# A minibinder against a cyanobacterial DUF4352 domain

The binder covers a surface of strands and loops on a DUF4352 domain-containing protein from Cyanophyceae. This surface offers aromatic and aliphatic side chains, a few charges and exposed backbone groups.

Target sequence: MLPYLTAFLLLSGLPPEPQAFPSPSVQGPGPTIQLVAEKEPNAKIVRVTAAQIQSEQIAGAWFYTLKVNAVNNTSGTVNKVFINYEIYAPNSQKLLFAGKAALQPQNLLTGEEGRAQLMVNQGGRVKVTLVEWISPEKGYKTYEQMQEFP

Starting binder, 68 residues: QRLRRRLSKEALRKILEKLRELKENQGGSDNKDQVLPIPVYNDDGEKYDEFEGNTIEELIEKIEELLQ

A model of the two together, with the target as the first chain:
């Protein structure tokens, strides 16, 4: 019993709230249609291609780092790309945190990949909800990716 | 009153090194306004300390002061 509890604490990167692990609500089949549509490579949007939270314990302190990759599939340069994300508790629908990550570099040519790496407050399951960018020609644009990684 | 456990200087140096790495990798200022407390947990999974600041730079400065 103890080894499994210890491994869970180390892997999740989130201290267990006492008795507070939410019941998982994603056990039913997810809507696969949206995932298939979001994987179409020719959409004229900025799309997140990878997102993950890495956890590391250093001297008793837990560090959580969100790493995001996204690609500019639009026909022109975009700038100020922001990735809206949500962090959920393991095996549940409990939302733990919602935030935004800014990509670097701030200007992406068509076909270029941008990256964000930032500290976050906890580990968990990452869902990308909305991608935002500025098109110099078309103004503010969004894409509702709504995709959990992995 | 909650008591804070003092971390050894070796522990603080390791944490400082990680924070400096994250500062270098975080890039532009657009990501700097996120408040990022760093909790420290005991073996029972209870939080007994944390590093608080408004930015990674503030956390670095606080730890550098503790190492003086």
């Amino acid at each position: 019993m103890l080894p499994y509890l210890t491994a869970f604490l180390l892997l999740s990167g989130l201290p267990p709230e006492p008795q507070a692990f939410p019941s998982p609500s994603v056990q039913g089949p997810g809507p696969t249609i949206q995932l298939v549509a979001e994987k179409e490579p020719n959409a004229k949007i900025v799309r997140v291609t990878a997102a993950q939270i890495q956890s590391e314990q250093i001297a008793g302190a837990w560090f959580y780092t969100l790493k995001v990759n996204a690609v500019n599939n639009t026909s022109g340069t975009v700038n100020k790309v922001f990735i809206n994300y949500e962090i959920y508790a393991p095996n549940s629908q409990k939302l733990l945190f919602a935030g935004k990550a800014a990509l670097q570099p701030q200007n992406l040519l068509t076909g270029e990949e941008g990256r964000a790496q930032l500290m976050v407050n906890q580990g968990g399951r990452v869902k990308v909800t909305l991608v935002e960018w500025i098109s110099p020609e078309k103004g503010y644009k969004t894409y509702e990716q709504m995709q959990e990684f992995p | 009153q909650r008591l804070r456990r003092r971390l050894s200087k070796e522990a603080l140096r390791k944490i400082l090194e990680k924070l400096r790495e994250l500062k270098e990798n975080q890039g532009g200022s657009d990501n700097k306004d996120q408040v990022l407390p760093i909790p420290v947990y005991n073996d029972d999974g209870e939080k007994y300390d944390e590093f608080e600041g408004n930015t990674i730079e503030e956390l670095i400065e606080k730890i550098e002061e503790l190492l003086q």

The binder's first helix lies across target Ile58, Phe63 and Met119, a loop follows, and a strand hydrogen-bonds to the backbone of target Gly60 and Trp62. All structures and effects on binding here come from computation, not measurement, and may be mistaken. Each round edits the reference, the best design so far, and is compared with it.

## The first helix and the strand

Round 1 changes leucine 19 to glutamine and is predicted to diminish binding sharply. Binder Leu19, in the first helix, rests against target Phe63, whereas the glutamine variant cannot be placed on the target with confidence. A polar amide probably suits this oily spot poorly, though there is no reliable structure to show it.

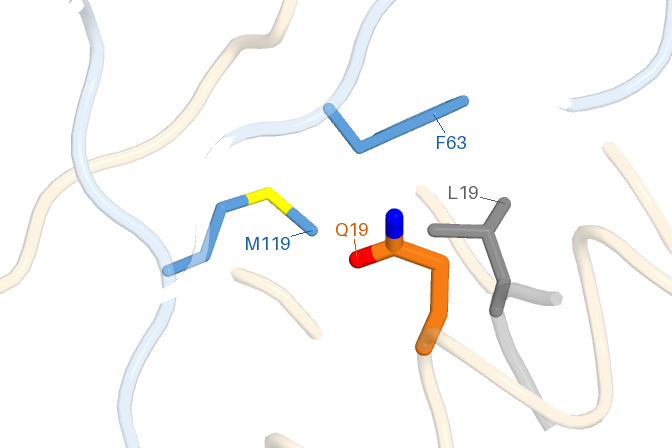
Leucine 19 to glutamine near target Phe63 and Met119, with the old side chain gray, the new one orange and target residues blue. Here and below, any dashes link polar atoms that lie close in one sampled model; the description keeps to bonds found in a majority of the models.

In round 2, tyrosine 41 to lysine leaves predicted binding about the same. This strand position loses its ring contact with target Trp62, and its backbone hydrogen bond moves from target Gly60 to Trp62. The ring appears dispensable while backbone bonding persists.

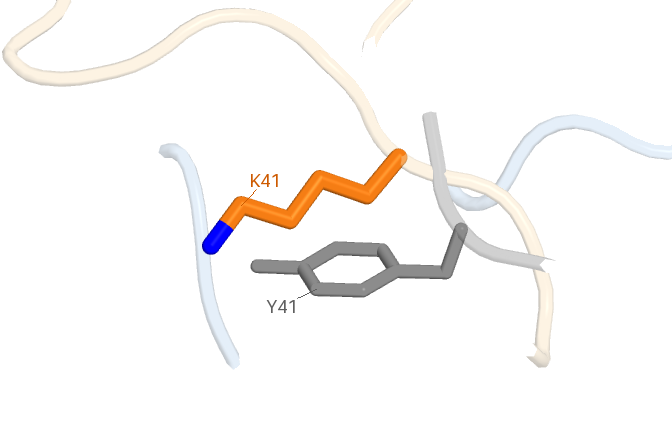
Tyrosine 41 to lysine, with the old binder superposed on the new pose and no target residue near enough to draw.

Leucine 19 to isoleucine, in round 3, performs on a par with the reference in silico. Isoleucine also touches target Phe63. Taken with the glutamine result, this suggests that nonpolar character matters more here than exact branching. The starting design remains the reference.

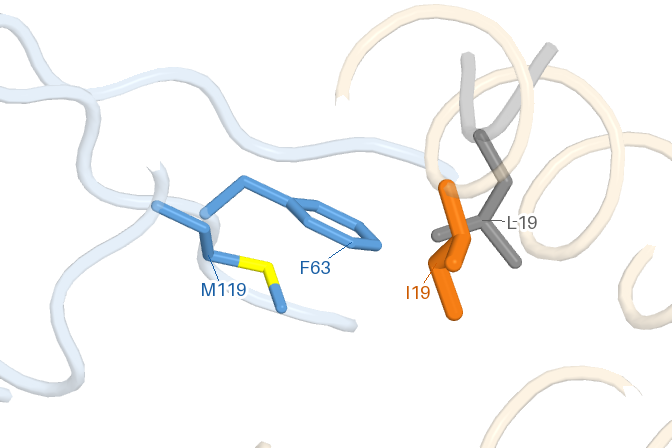
Leucine 19 to isoleucine beside target Phe63 and Met119.

## The connecting loop

Round 4 takes aspartate 33 to glycine, for a large predicted gain. Neither residue at this loop position touches the target steadily. Elsewhere, binder Ser29 gains contact with target Ala101 and a hydrogen bond to the Ala102 backbone, and binder Lys14 replaces Ile15 against target Ala59. Glycine's flexibility, or the removal of a charge, may let the loop settle better. Gly33 is carried forward.

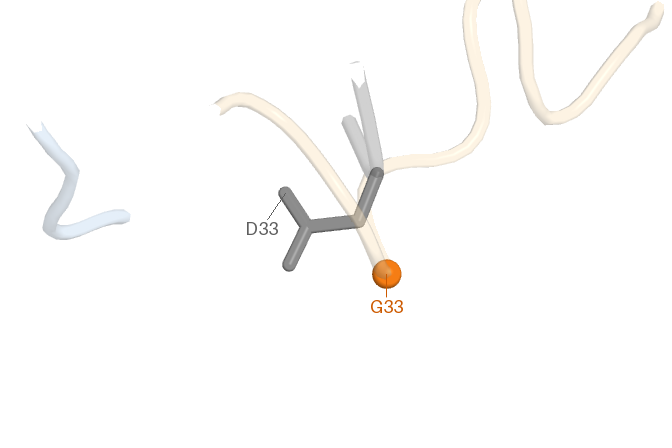
Aspartate 33 to glycine, with the old binder overlaid on the new pose and no target residue within drawing distance.

Round 5 combines glutamine 26 to leucine with serine 29 to alanine, and the modelled interface deteriorates greatly. At the helix end, Leu26 keeps the contact with target Leu118 and adds Gln117. In the loop, Ala29 gives up serine's contacts with target Ala101 and Leu118 and its hydrogen bond to Ala102, while binder Asp30 loses a backbone bond to target Lys100. Removing the serine hydroxyl may loosen the loop, but the edits are not tested separately. Both are discarded.

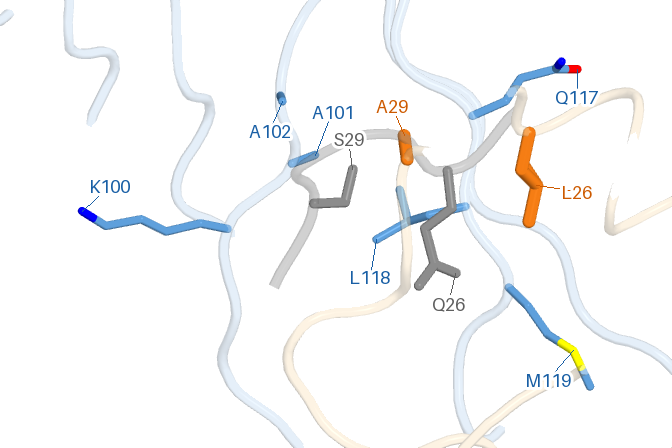
Glutamine 26 to leucine and serine 29 to alanine, with target Lys100 to Ala102 and Gln117 to Met119.

## Along the binder strand

Proline 37 to isoleucine, in round 6, is predicted to boost binding. Proline lies against target Asn121, whereas Ile37 hydrogen-bonds to it through the binder backbone. Isoleucine has the backbone NH that proline lacks and favors strands, which plausibly explains the gain. In the helix, binder Leu22 gains contact with target Phe63 as Ile15 loses it. Ile37 joins Gly33 in the reference.

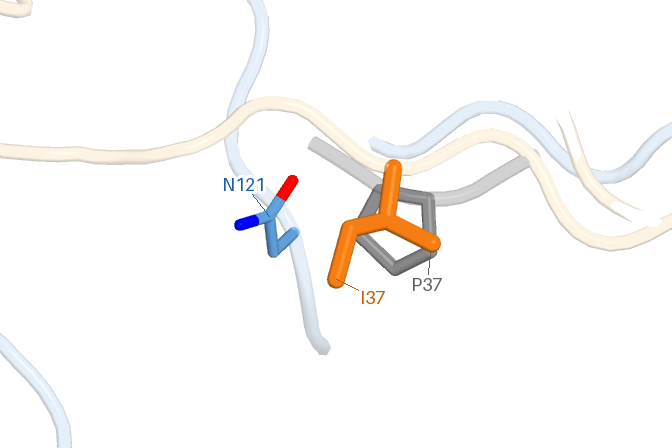
Proline 37 to isoleucine next to target Asn121.

A large predicted loss follows leucine 36 to glutamate in round 7. Both side chains reach target Met119 from the strand, but binder Leu59, in the second helix, loses its own contact with that methionine. A carboxylate is probably costly in this nonpolar cluster, and the edit is dropped.

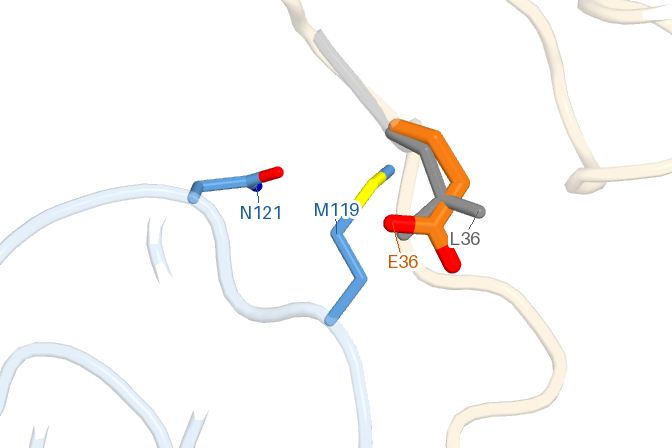
Leucine 36 to glutamate beside target Met119 and Asn121.

With proline 39 to methionine in round 8, the modelled interface holds steady. The strand keeps its backbone hydrogen bond with target Trp62 but loses proline's packing against that residue, and binder Ile15 regains target Phe63. Unlike at position 37, replacing proline adds no hydrogen bond to the target. The reference keeps Pro39.

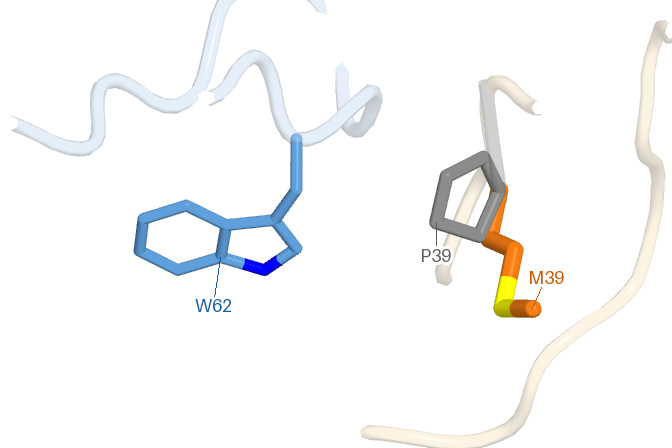
Proline 39 to methionine next to target Trp62.

## Loop, helix and strand contacts

Round 9, glutamine 34 to lysine, brings no appreciable predicted change. The loop residue still touches target Phe97 but leaves Asn121, while binder Asn31 reaches target Phe97 and binder Lys32 meets target Ala98 and Gly99. The loop seems to trade contacts without net benefit.

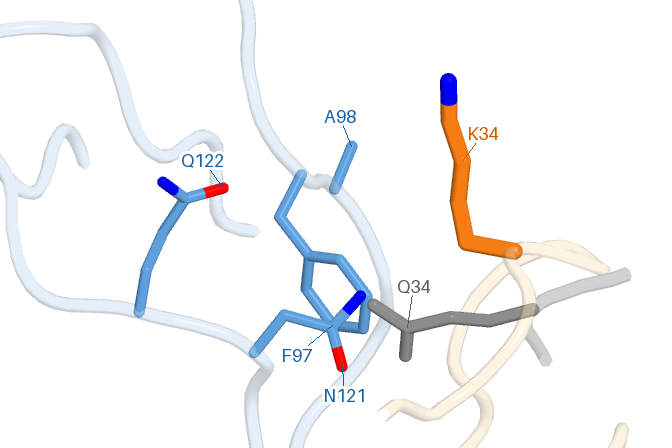
Glutamine 34 to lysine among target Phe97, Ala98, Asn121 and Gln122.

Aspartate 30 to proline roughly matches the reference in silico in round 10. A backbone hydrogen bond with target Lys100 gives way to packing of the proline ring against target Phe82 and Lys100. The two effects may offset each other.

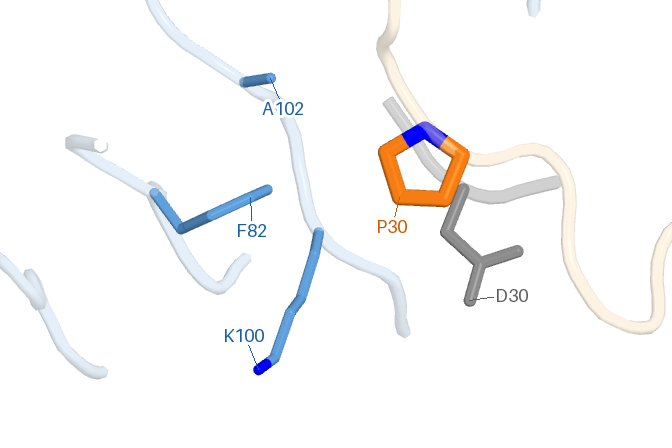
Aspartate 30 to proline near target Phe82, Lys100 and Ala102.

In round 11, lysine 14 to tyrosine has little effect on predicted binding. Either side chain only grazes target Ile58 from the first helix, so the aromatic ring apparently finds little surface to cover.

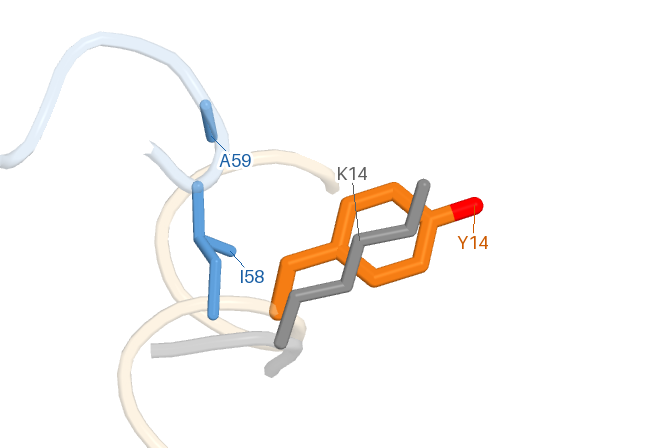
Lysine 14 to tyrosine near target Ile58 and Ala59.

Round 12 changes leucine 36 to methionine, and the modelled interface stays level. Methionine preserves the strand's contact with target Met119. Set against glutamate, this points to a need for an uncharged, hydrophobic side chain. Gly33 and Ile37 are still the only edits in the reference.

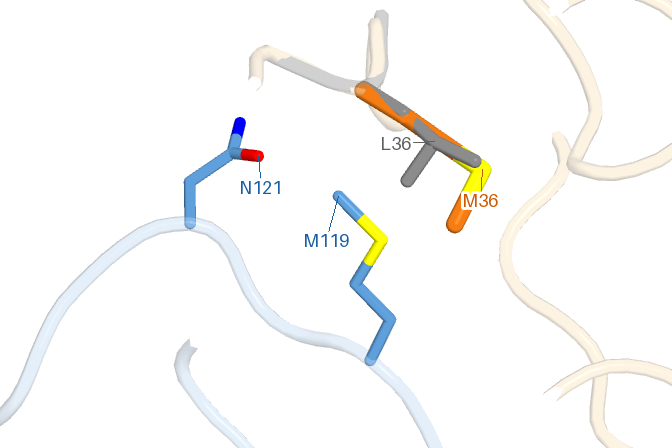
Leucine 36 to methionine beside target Met119 and Asn121.

Round 13 pairs lysine 32 to tyrosine with proline 39 to histidine, and the design outperforms the reference in silico. Binder Lys32 has no steady partner, but Tyr32 lies against target Phe82, Lys100 and Leu118, a surface well suited to an aromatic ring. His39 retains the backbone bond with target Trp62 without proline's packing.

The loop's contacts also shift. Binder Ser29 and Asp30 lose their hydrogen bonds to target Ala102 and Lys100, while binder Gln34 bonds to the target Met119 backbone and binder Asn31 meets target Leu118. In the helix, Leu19 now reaches target Met119. The tyrosine offers a plausible explanation, but neither edit is tested alone, and both are carried forward.

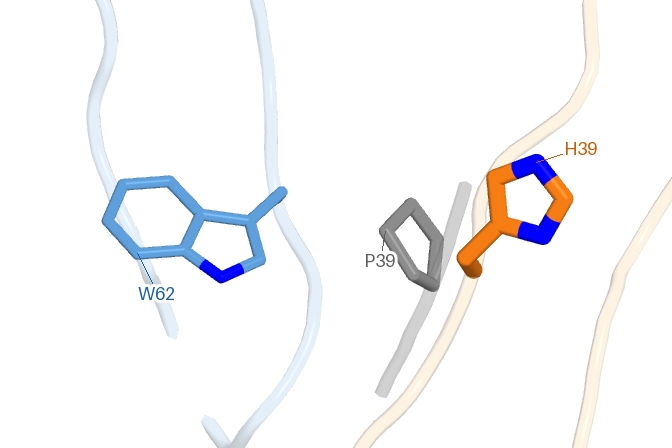
Proline 39 to histidine next to target Trp62.

Valine 35 to leucine, in round 14, gives neither a predicted gain nor a loss. This loop position bonds to target Asn121 through its backbone, which either residue can do. Binder Lys14 gains contact with target Ala59, to no evident advantage, and Val35 stays.

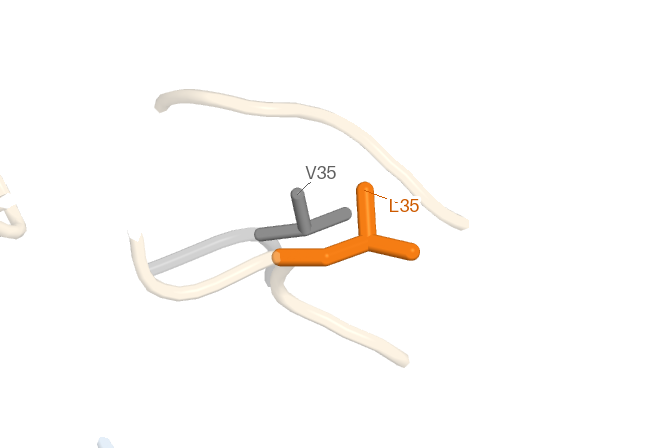
Valine 35 to leucine, with no target residue close enough to show.

Predicted binding is essentially unchanged by lysine 14 to alanine in round 15. Both residues merely brush target Ile58 and Ala59. With tyrosine also neutral, this helix position looks peripheral, and the reference keeps its lysine.

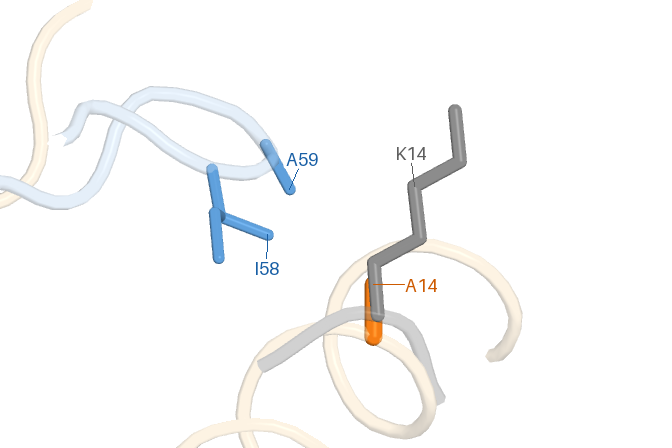
Lysine 14 to alanine near target Ile58 and Ala59.

Round 16 joins asparagine 25 to phenylalanine with isoleucine 38 to valine, and the design underperforms in silico. In the helix, Phe25 touches target Gln117 just as asparagine does. In the strand, the shorter Val38 keeps target Ala61 and Phe63 but no longer reaches Met119. Binder Leu19 loses that methionine too, and binder Asn31 loses both its bond to the Met119 backbone and its contact with target Leu118. Looser packing around Met119 may be responsible, though the edits cannot be separated. Neither is kept.

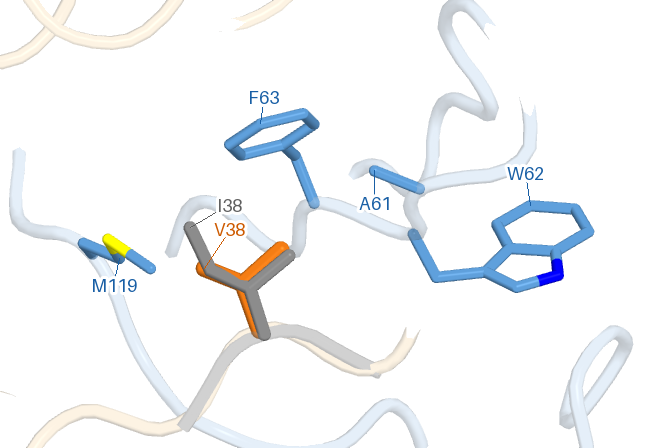
Isoleucine 38 to valine among target Ala61, Trp62, Phe63 and Met119, with the old binder superposed on the new pose.

## The whole interface

The best design is that of round 13, carrying Tyr32, Gly33, Ile37 and His39. It far outperforms the start in silico, and its interface is modelled with confidence.

Final binder: QRLRRRLSKEALRKILEKLRELKENQGGSDNYGQVLIIHVYNDDGEKYDEFEGNTIEELIEKIEELLQ

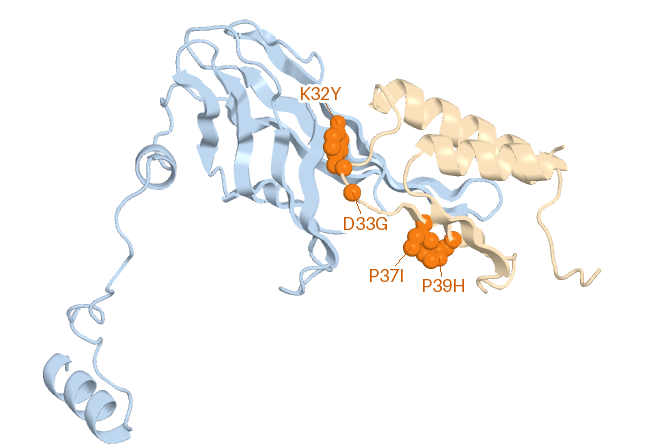
The final complex, with the target pale blue, the binder pale orange and side chains that differ from the start as orange spheres.

The predictions favor hydrophobic cover over target Phe63 and Met119, supplied by binder Leu19, Leu22, Leu36 and Ile38, with Ile56 and Leu59 also against the methionine. Leucine or isoleucine serves at position 19, and leucine or methionine at 36. Beside this core, binder Lys18 forms a salt bridge with target Glu56, although no round tests it.

They also favor backbone hydrogen bonds from binder positions 35 and 37 to target Asn121, and from 39 and 41 to target Trp62 and Gly60. Isoleucine is preferred to proline at 37, while 35, 39 and 41 accept the substitutions tried, as does the peripheral position 14. In the loop, the models prefer glycine at 33 and, with His39 present, tyrosine at 32 against target Phe82, Lys100 and Leu118.

The clearest things to avoid, by these predictions, are glutamine at 19 and glutamate at 36, which bring polarity or charge into the core. Leu26 with Ala29, and Phe25 with Val38, are disfavored as pairs, so added hydrophobicity around the core is no guarantee of a predicted gain.